# Substitutions in a nanobody against a DUF2553 family protein

The target is a DUF2553 family protein from *Xylanibacillus composti*.

Target sequence: MQIHIEQASMERTEDKRFVGKVYVRVEGHKQPYEIIVDSKNMKDWGYALYFQRDSGPEEEIDALDAYIDEHEDVFERIVQAAKDAYQEGKERD

Starting nanobody, numbered sequentially: QVKLEESGGGSVQAGGSLRLSCAASGHIDPLSYVGWFRQVPGKEREGVARILVITGSTWYADSVRDRFTISQDNAKNTVYLQMNSLKLEDTAIYYCTLEVYFSRGGAGRYEVWGQGTQVTVSS

Here is the predicted structure of the unmutated complex.
Amino acid sequence: MQIHIEQASMERTEDKRFVGKVYVRVEGHKQPYEIIVDSKNMKDWGYALYFQRDSGPEEEIDALDAYIDEHEDVFERIVQAAKDAYQEGKERD
Amino acid sequence: QVKLEESGGGSVQAGGSLRLSCAASGHIDPLSYVGWFRQVPGKEREGVARILVITGSTWYADSVRDRFTISQDNAKNTVYLQMNSLKLEDTAIYYCTLEVYFSRGGAGRYEVWGQGTQVTVSS
């Protein structure tokens, strides 16, 4: 499965959580995705997976979810994109 | 299980405003989107607006951008849709929705829909 990270951002909430948004496109899939990652400590990450705009095929989003679950390096790549975006934002401030 | 209850629908003249409310009962996961879909009978449902509970980040369909505003009051477990400058084409049944997508031992994709509230715009 070829996953393209299109855009990433991360912010810190008022309750001190890190919340990242990572927009991804999968080659051959009909709709782009939004992946939300969160952590209190930048070490332990949860995530949620959504279609970015309009709903697409359920079997395609389920396949992406399973692929991320089975490939830790892919998950780490997604998280790292959000982390990099956060650090770039701090350097500009 | 979370339940969603919409209110605030009704009839209004074109150019007017309405405010829809969606009250949630039960715990909402902070990574959830809460939002609104609408349906004209005989057509497919379309997304209108949604808000990410944990950040307050919003999304709007192009057809409603700059006319509708979604907001939340987390103390009341309630999401609002302020609809301004209403047009005849905004006539539909409006559904409040909650989407939660958990991975790694979660329940998988989970959606809750309210019963819907009618919005009718007349000239």

All structures and binding effects described here were computed, not measured.

## Trial 1: L31G and R109K

Predicted affinity after L31G and R109K stood far below that of the starting design. In CDR1, L31 had rested against target D38, Y47 and A48, while CDR3's R109 only grazed the target. The variant had no reliable pose. Losing leucine's bulk was a plausible cause, though untested alone.

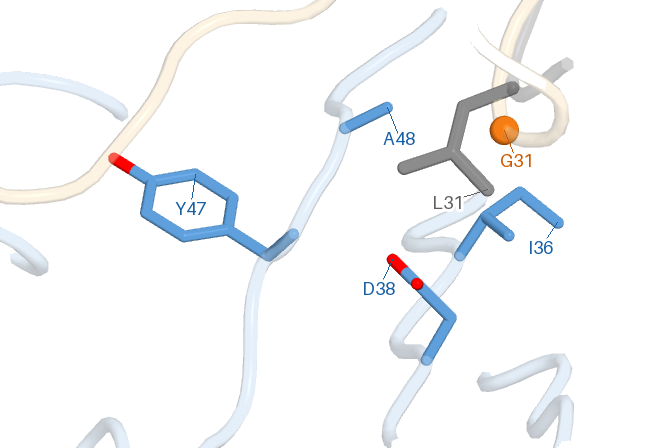
L31G beside target I36, D38, Y47 and A48, with the old side chain gray, the new one orange and target residues blue. Throughout, dashed lines are the polar contacts of just the one model drawn; the discussion ignores those that don't recur across predictions.

## Trial 2: R50H, L52G and R104A

Under R50H, L52G and R104A, predicted affinity fell sharply. In CDR2, R50 had skimmed target F51 and Q52, and L52 had covered target I36. CDR3's R104 had formed a salt bridge with target E72. No dependable pose emerged to show which loss mattered.

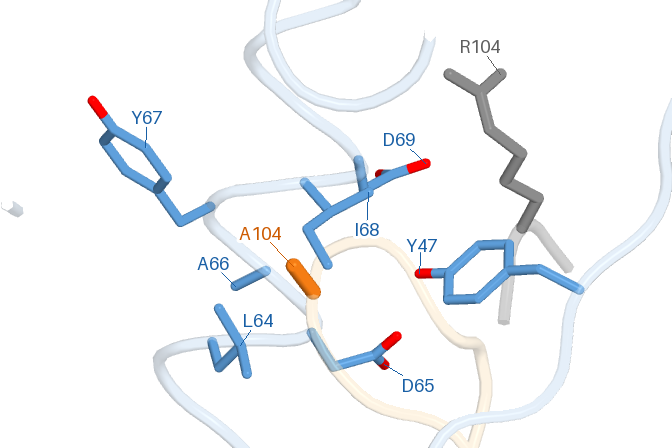
R104A laid onto the earlier pose, near target Y47, D65 and D69.

## Trial 3: S57R and R104A

The binder bearing S57R and R104A was predicted to perform like the starting design. CDR2 position 57 traded a hydrogen bond to target K21 for a salt bridge with target E11. A104 still touched target Y47 but lost the bridge to E72, so gain and loss may have cancelled. Neither substitution was kept.

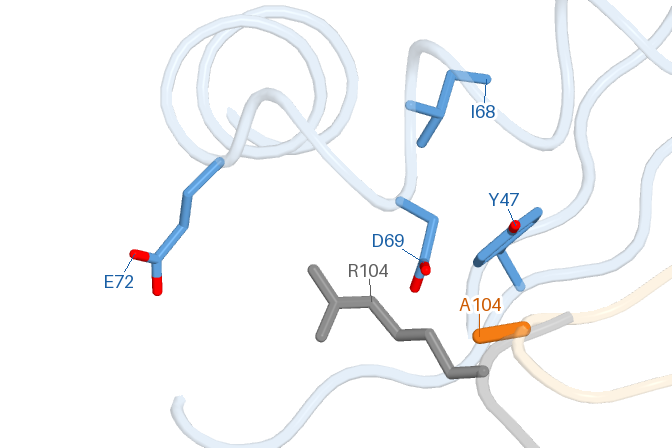
R104A with target Y47, I68, D69 and E72.

## Trial 4: R50I and Y101D

R50I and Y101D rendered the modelled binder far less sticky. CDR3's Y101 had lain against target L49, I61 and D65 and hydrogen-bonded to D62. Aspartate might have been repelled by this acidic helix, but the pose was too uncertain to tell.

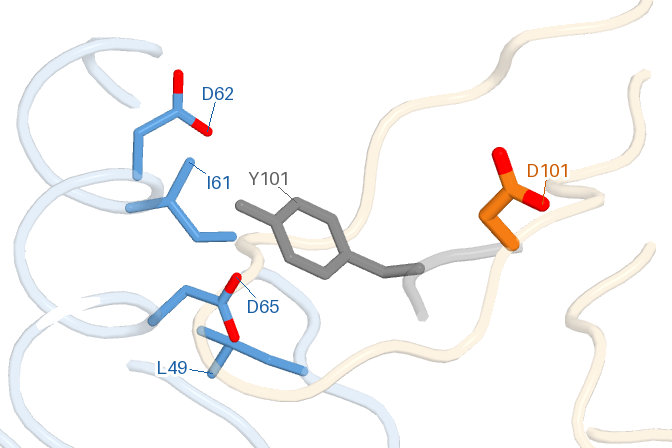
Y101D laid onto the earlier pose, with target L49, I61, D62 and D65.

## Trial 5: S32D, Y33N and F102L

S32D, Y33N and F102L left predicted affinity below that of the starting design. The binder's S32 and F102 had made only marginal contact, whereas Y33 had hydrogen-bonded to target E34 and leaned on Y50. Removing that ring was the likeliest cost, although no trustworthy pose was obtained.

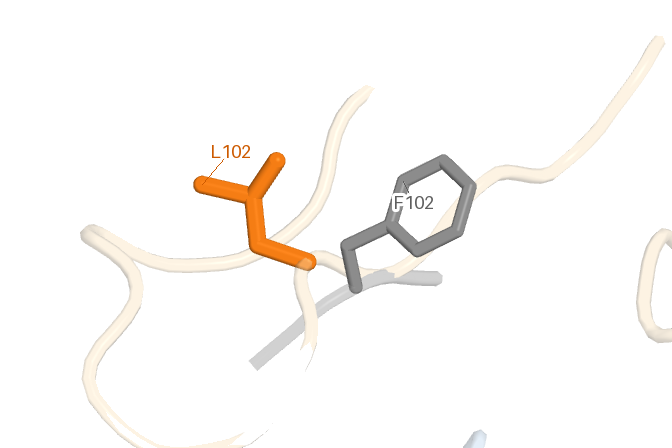
F102L, with no target residue close enough to be drawn.

## Trial 6: L31R and T55L

With L31R and T55L, predicted affinity moved upward. R31 preserved the backbone hydrogen bond to target Y50, reached target I36 and G46, and formed a salt bridge with D38. In CDR2, L55 met target E11 and V19 as threonine had, but with more nonpolar surface. Either could have helped, and both were carried forward.

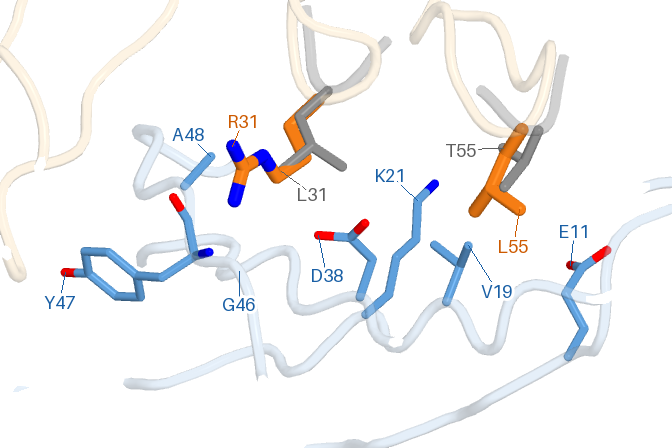
L31R and T55L with target E11, V19, K21, D38, Y47 and A48.

## Trial 7: R31Y and Y101R

The binder bearing R31Y and Y101R underperformed the best design so far in the predictions. Y31 hydrogen-bonded to target R17 and D38 but gave up the salt bridge and most of arginine's packing. R101 paired with target E58 while leaving L49. The new polar contacts apparently did not repay these losses.

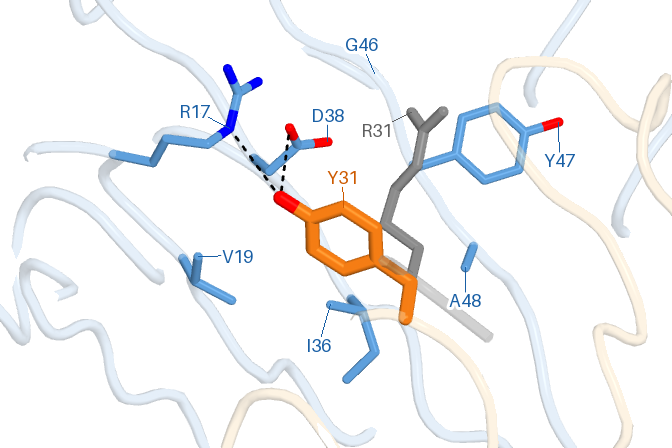
R31Y with target R17, I36, D38, Y47 and A48.

## Trial 8: Y101G and F102Y

Y101G and F102Y made the modelled binder much stickier, and both were kept. G101 hydrogen-bonded through its backbone to target Y50. Position 102, previously peripheral, took over the aromatic role: its tyrosine settled against target L49, I61, D62 and D65, hydrogen-bonded to D62, and paired backbone to backbone with L49. The binder's R104 also gained a salt bridge with target D69, and R109 packed against target F51 and I61. Glycine's flexibility probably let the loop fit along the target strand.

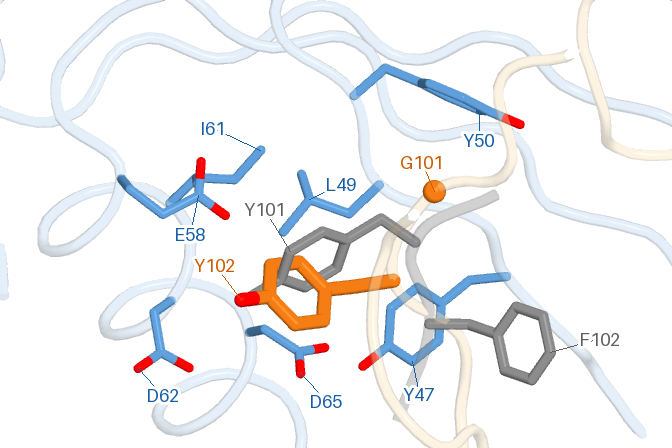
F102Y and Y101G with target L49, Y50, I61, D62 and D65.

## Trial 9: S32L and Y102R

Predicted affinity after S32L and Y102R stood far below that of the best design so far. L32 remained peripheral. R102 kept the backbone pairing and formed salt bridges with target E58 and D62, but lost side-chain packing against L49. The binder's R109 lost its hold on target F51, E58 and I61. Complementary charge seemed a poor replacement for the ring.

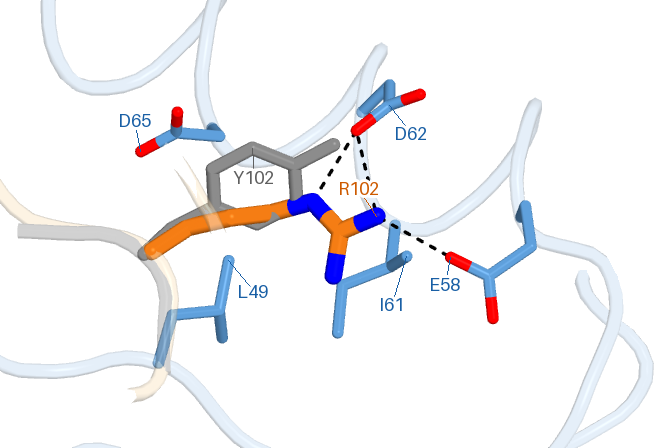
Y102R with target L49, E58, I61, D62 and D65.

## Trial 10: P30D, R31L and E111V

Under P30D, R31L and E111V, predicted affinity rose. CDR1's D30 formed a salt bridge with target R17, where proline had made no lasting contact. L31 surrendered the bridge to target D38 but stayed against D38 and A48. Position 111 had no steady contact before or after. Elsewhere, binder R50 hydrogen-bonded to the backbone of target F51, and R104 lost target D69. The new charge pair may have driven the gain, but was not isolated. All three substitutions were retained.

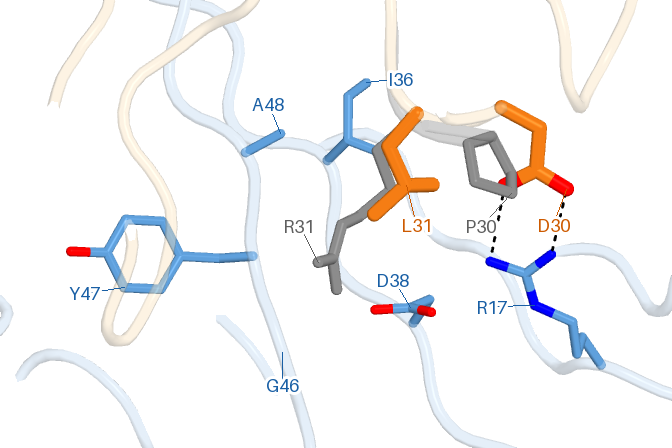
R31L and P30D with target R17, D38, Y47 and A48.

## Trial 11: L55K and R104I

The binder bearing L55K and R104I was predicted to bind far more weakly than the best design so far. K55 gained a salt bridge with target E11 but lost contact with K21, a like charge. I104 still lay against target Y47 and F75 but could neither pair with E72 nor hydrogen-bond to the W45 backbone. Since trial 3 had tolerated losing R104, that loss may not have been the whole explanation.

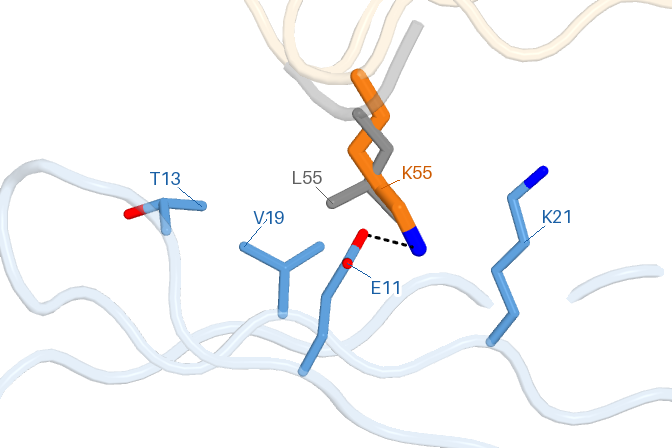
L55K with target E11, T13, V19 and K21.

## Trial 12: L31P, S32K and Y102H

L31P, S32K and Y102H made the modelled binder far less sticky and shifted its pose. P31, lacking a backbone NH, lost the hydrogen bond to target Y50. K32 paired with target D38 but approached the positive R17, while binder D30 came near the negative D38. H102 bonded to the backbone of target Y47 instead of L49, suggesting that the loop had slipped along the strand.

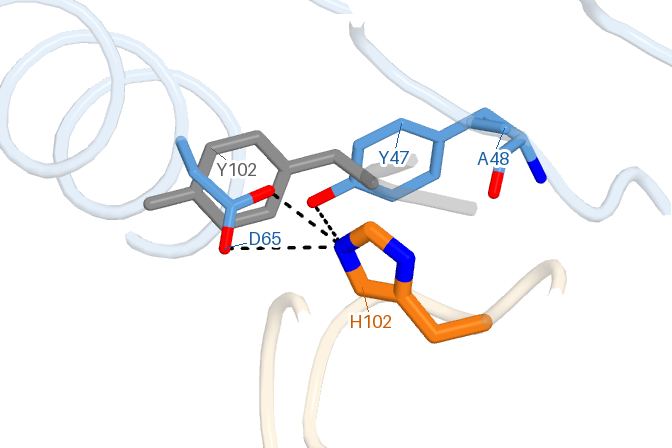
Y102H with target Y47, A48 and D65, the old binder laid onto the new pose.

## Trial 13: L55T and G101Y

L55T and G101Y put predicted affinity far below that of the best design so far. T55 no longer reached target K21. Y101 touched target A48 and Y50 but lost glycine's hydrogen bond, and neighboring Y102 lost its backbone pairing with target L49. The added ring probably crowded the loop.

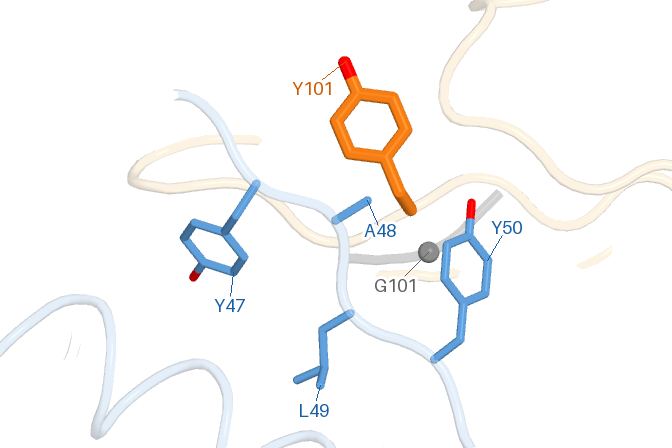
G101Y with target Y47, A48, L49 and Y50.

## Trial 14: R50H and W59Q

With R50H and W59Q, predicted affinity hardly moved. H50 lost arginine's hydrogen bonds to the backbone of target F51 and Q52, while Q59, replacing a peripheral CDR2 tryptophan, bonded to the Q52 backbone. One donor may have stood in for another. The pair was not kept.

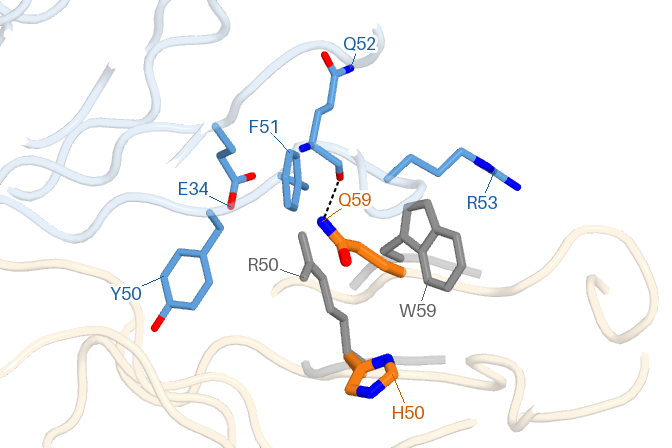
R50H and W59Q with target E34, Y50, F51, Q52 and R53.

## Trial 15: I54T and V100S

The binder bearing I54T and V100S fell far short of the best design so far in predicted affinity. CDR2's I54 had covered target T13, R17 and V19, whereas the smaller, polar threonine only brushed R17. Position 100 remained marginal, yet Y102 lost its contacts with target L49. Both CDR2 packing and CDR3 shape may have suffered.

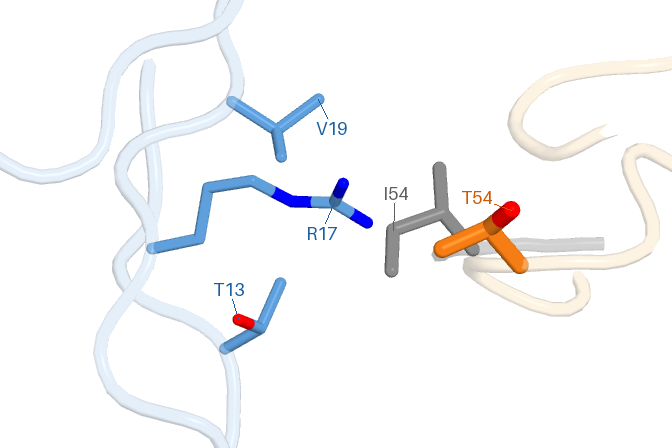
I54T with target T13, R17 and V19.

## Trial 16: V100L and G101Y

V100L and G101Y rendered the modelled binder less sticky. L100, like valine, merely grazed target Y50. Y101 lay against target L49, Y50 and I61, but glycine's hydrogen bond disappeared and binder R109 left target F51 and I61. The ring seemed to gain contacts at a neighbor's expense.

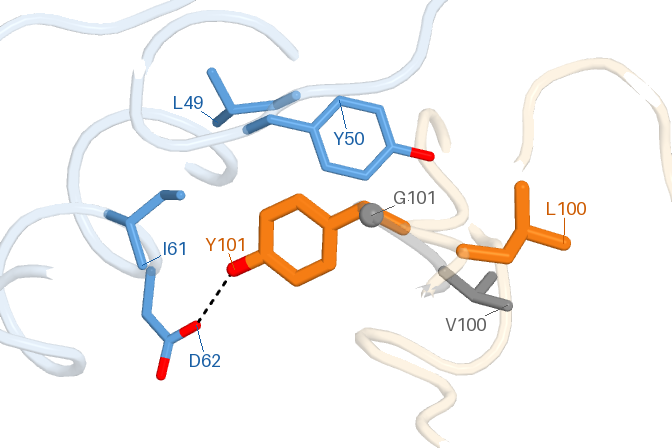
G101Y and V100L with target L49, Y50, I61 and D62.

## Trial 17: G101Y and Y102F

Predicted affinity after G101Y and Y102F stood below that of the best design so far. With the starting residues restored, Y101 met target A48, L49, Y50 and D65, but F102 made no lasting contact. The backbone bonds from both positions were lost, consistent with glycine and tyrosine working as a pair.

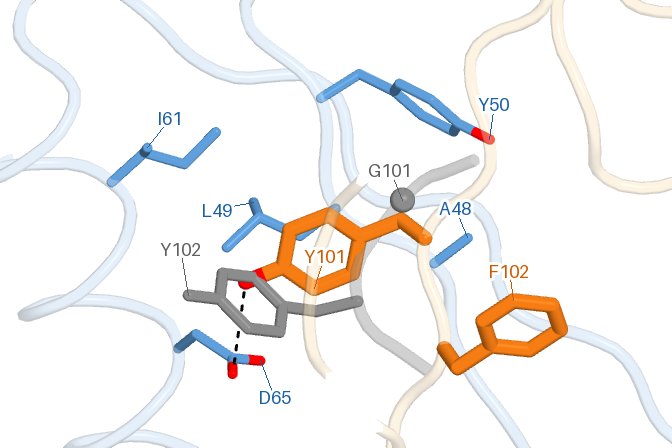
Y102F and G101Y with target A48, L49, Y50, I61 and D65, the old binder laid onto the new pose.

## The final design

The best design came from trial 10 and differed from the start by P30D, T55L, Y101G, F102Y and E111V. Its interface was modelled with confidence, and its predicted affinity was far higher.

Final sequence: QVKLEESGGGSVQAGGSLRLSCAASGHIDDLSYVGWFRQVPGKEREGVARILVILGSTWYADSVRDRFTISQDNAKNTVYLQMNSLKLEDTAIYYCTLEVGYSRGGAGRYVVWGQGTQVTVSS

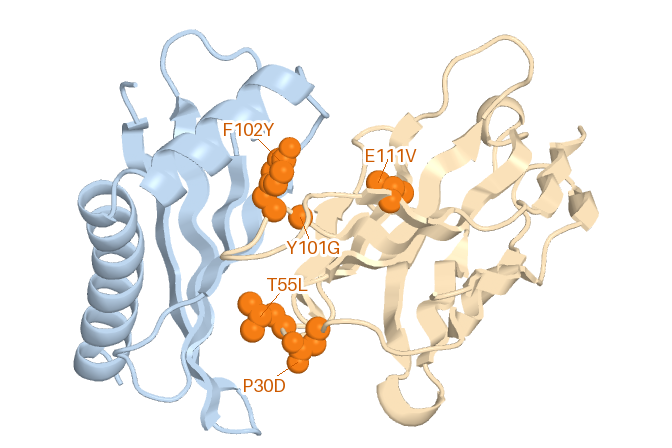
The final complex, with the target pale blue, the binder pale orange and side chains that differ from the start as orange spheres.

## What the target wants

The predictions favored backbone hydrogen bonds to target L49 and Y50, supplied by binder positions 31, 99, 101 and 102. Glycine at 101 with tyrosine at 102 gave the largest gain, placing a ring against target L49 and I61 and a hydroxyl by D62.

Around this core, they favored nonpolar binder residues at 52, 54 and 55 over target I36 and V19, leucine or arginine at 31, and tyrosine at 33 beside target E34 and Y50. The preferred charges paired binder D30, R104 and R109 with target R17, E72 and E58, respectively. Positions 50, 57, 59 and 104 tolerated certain paired changes.

The predictions argued against glycine or proline at 31, a bulky residue at 101 beside Y102, and trading packing at 54, 55 or 102 for polarity or charge. Because substitutions always came in groups, these single-position preferences remained inferences.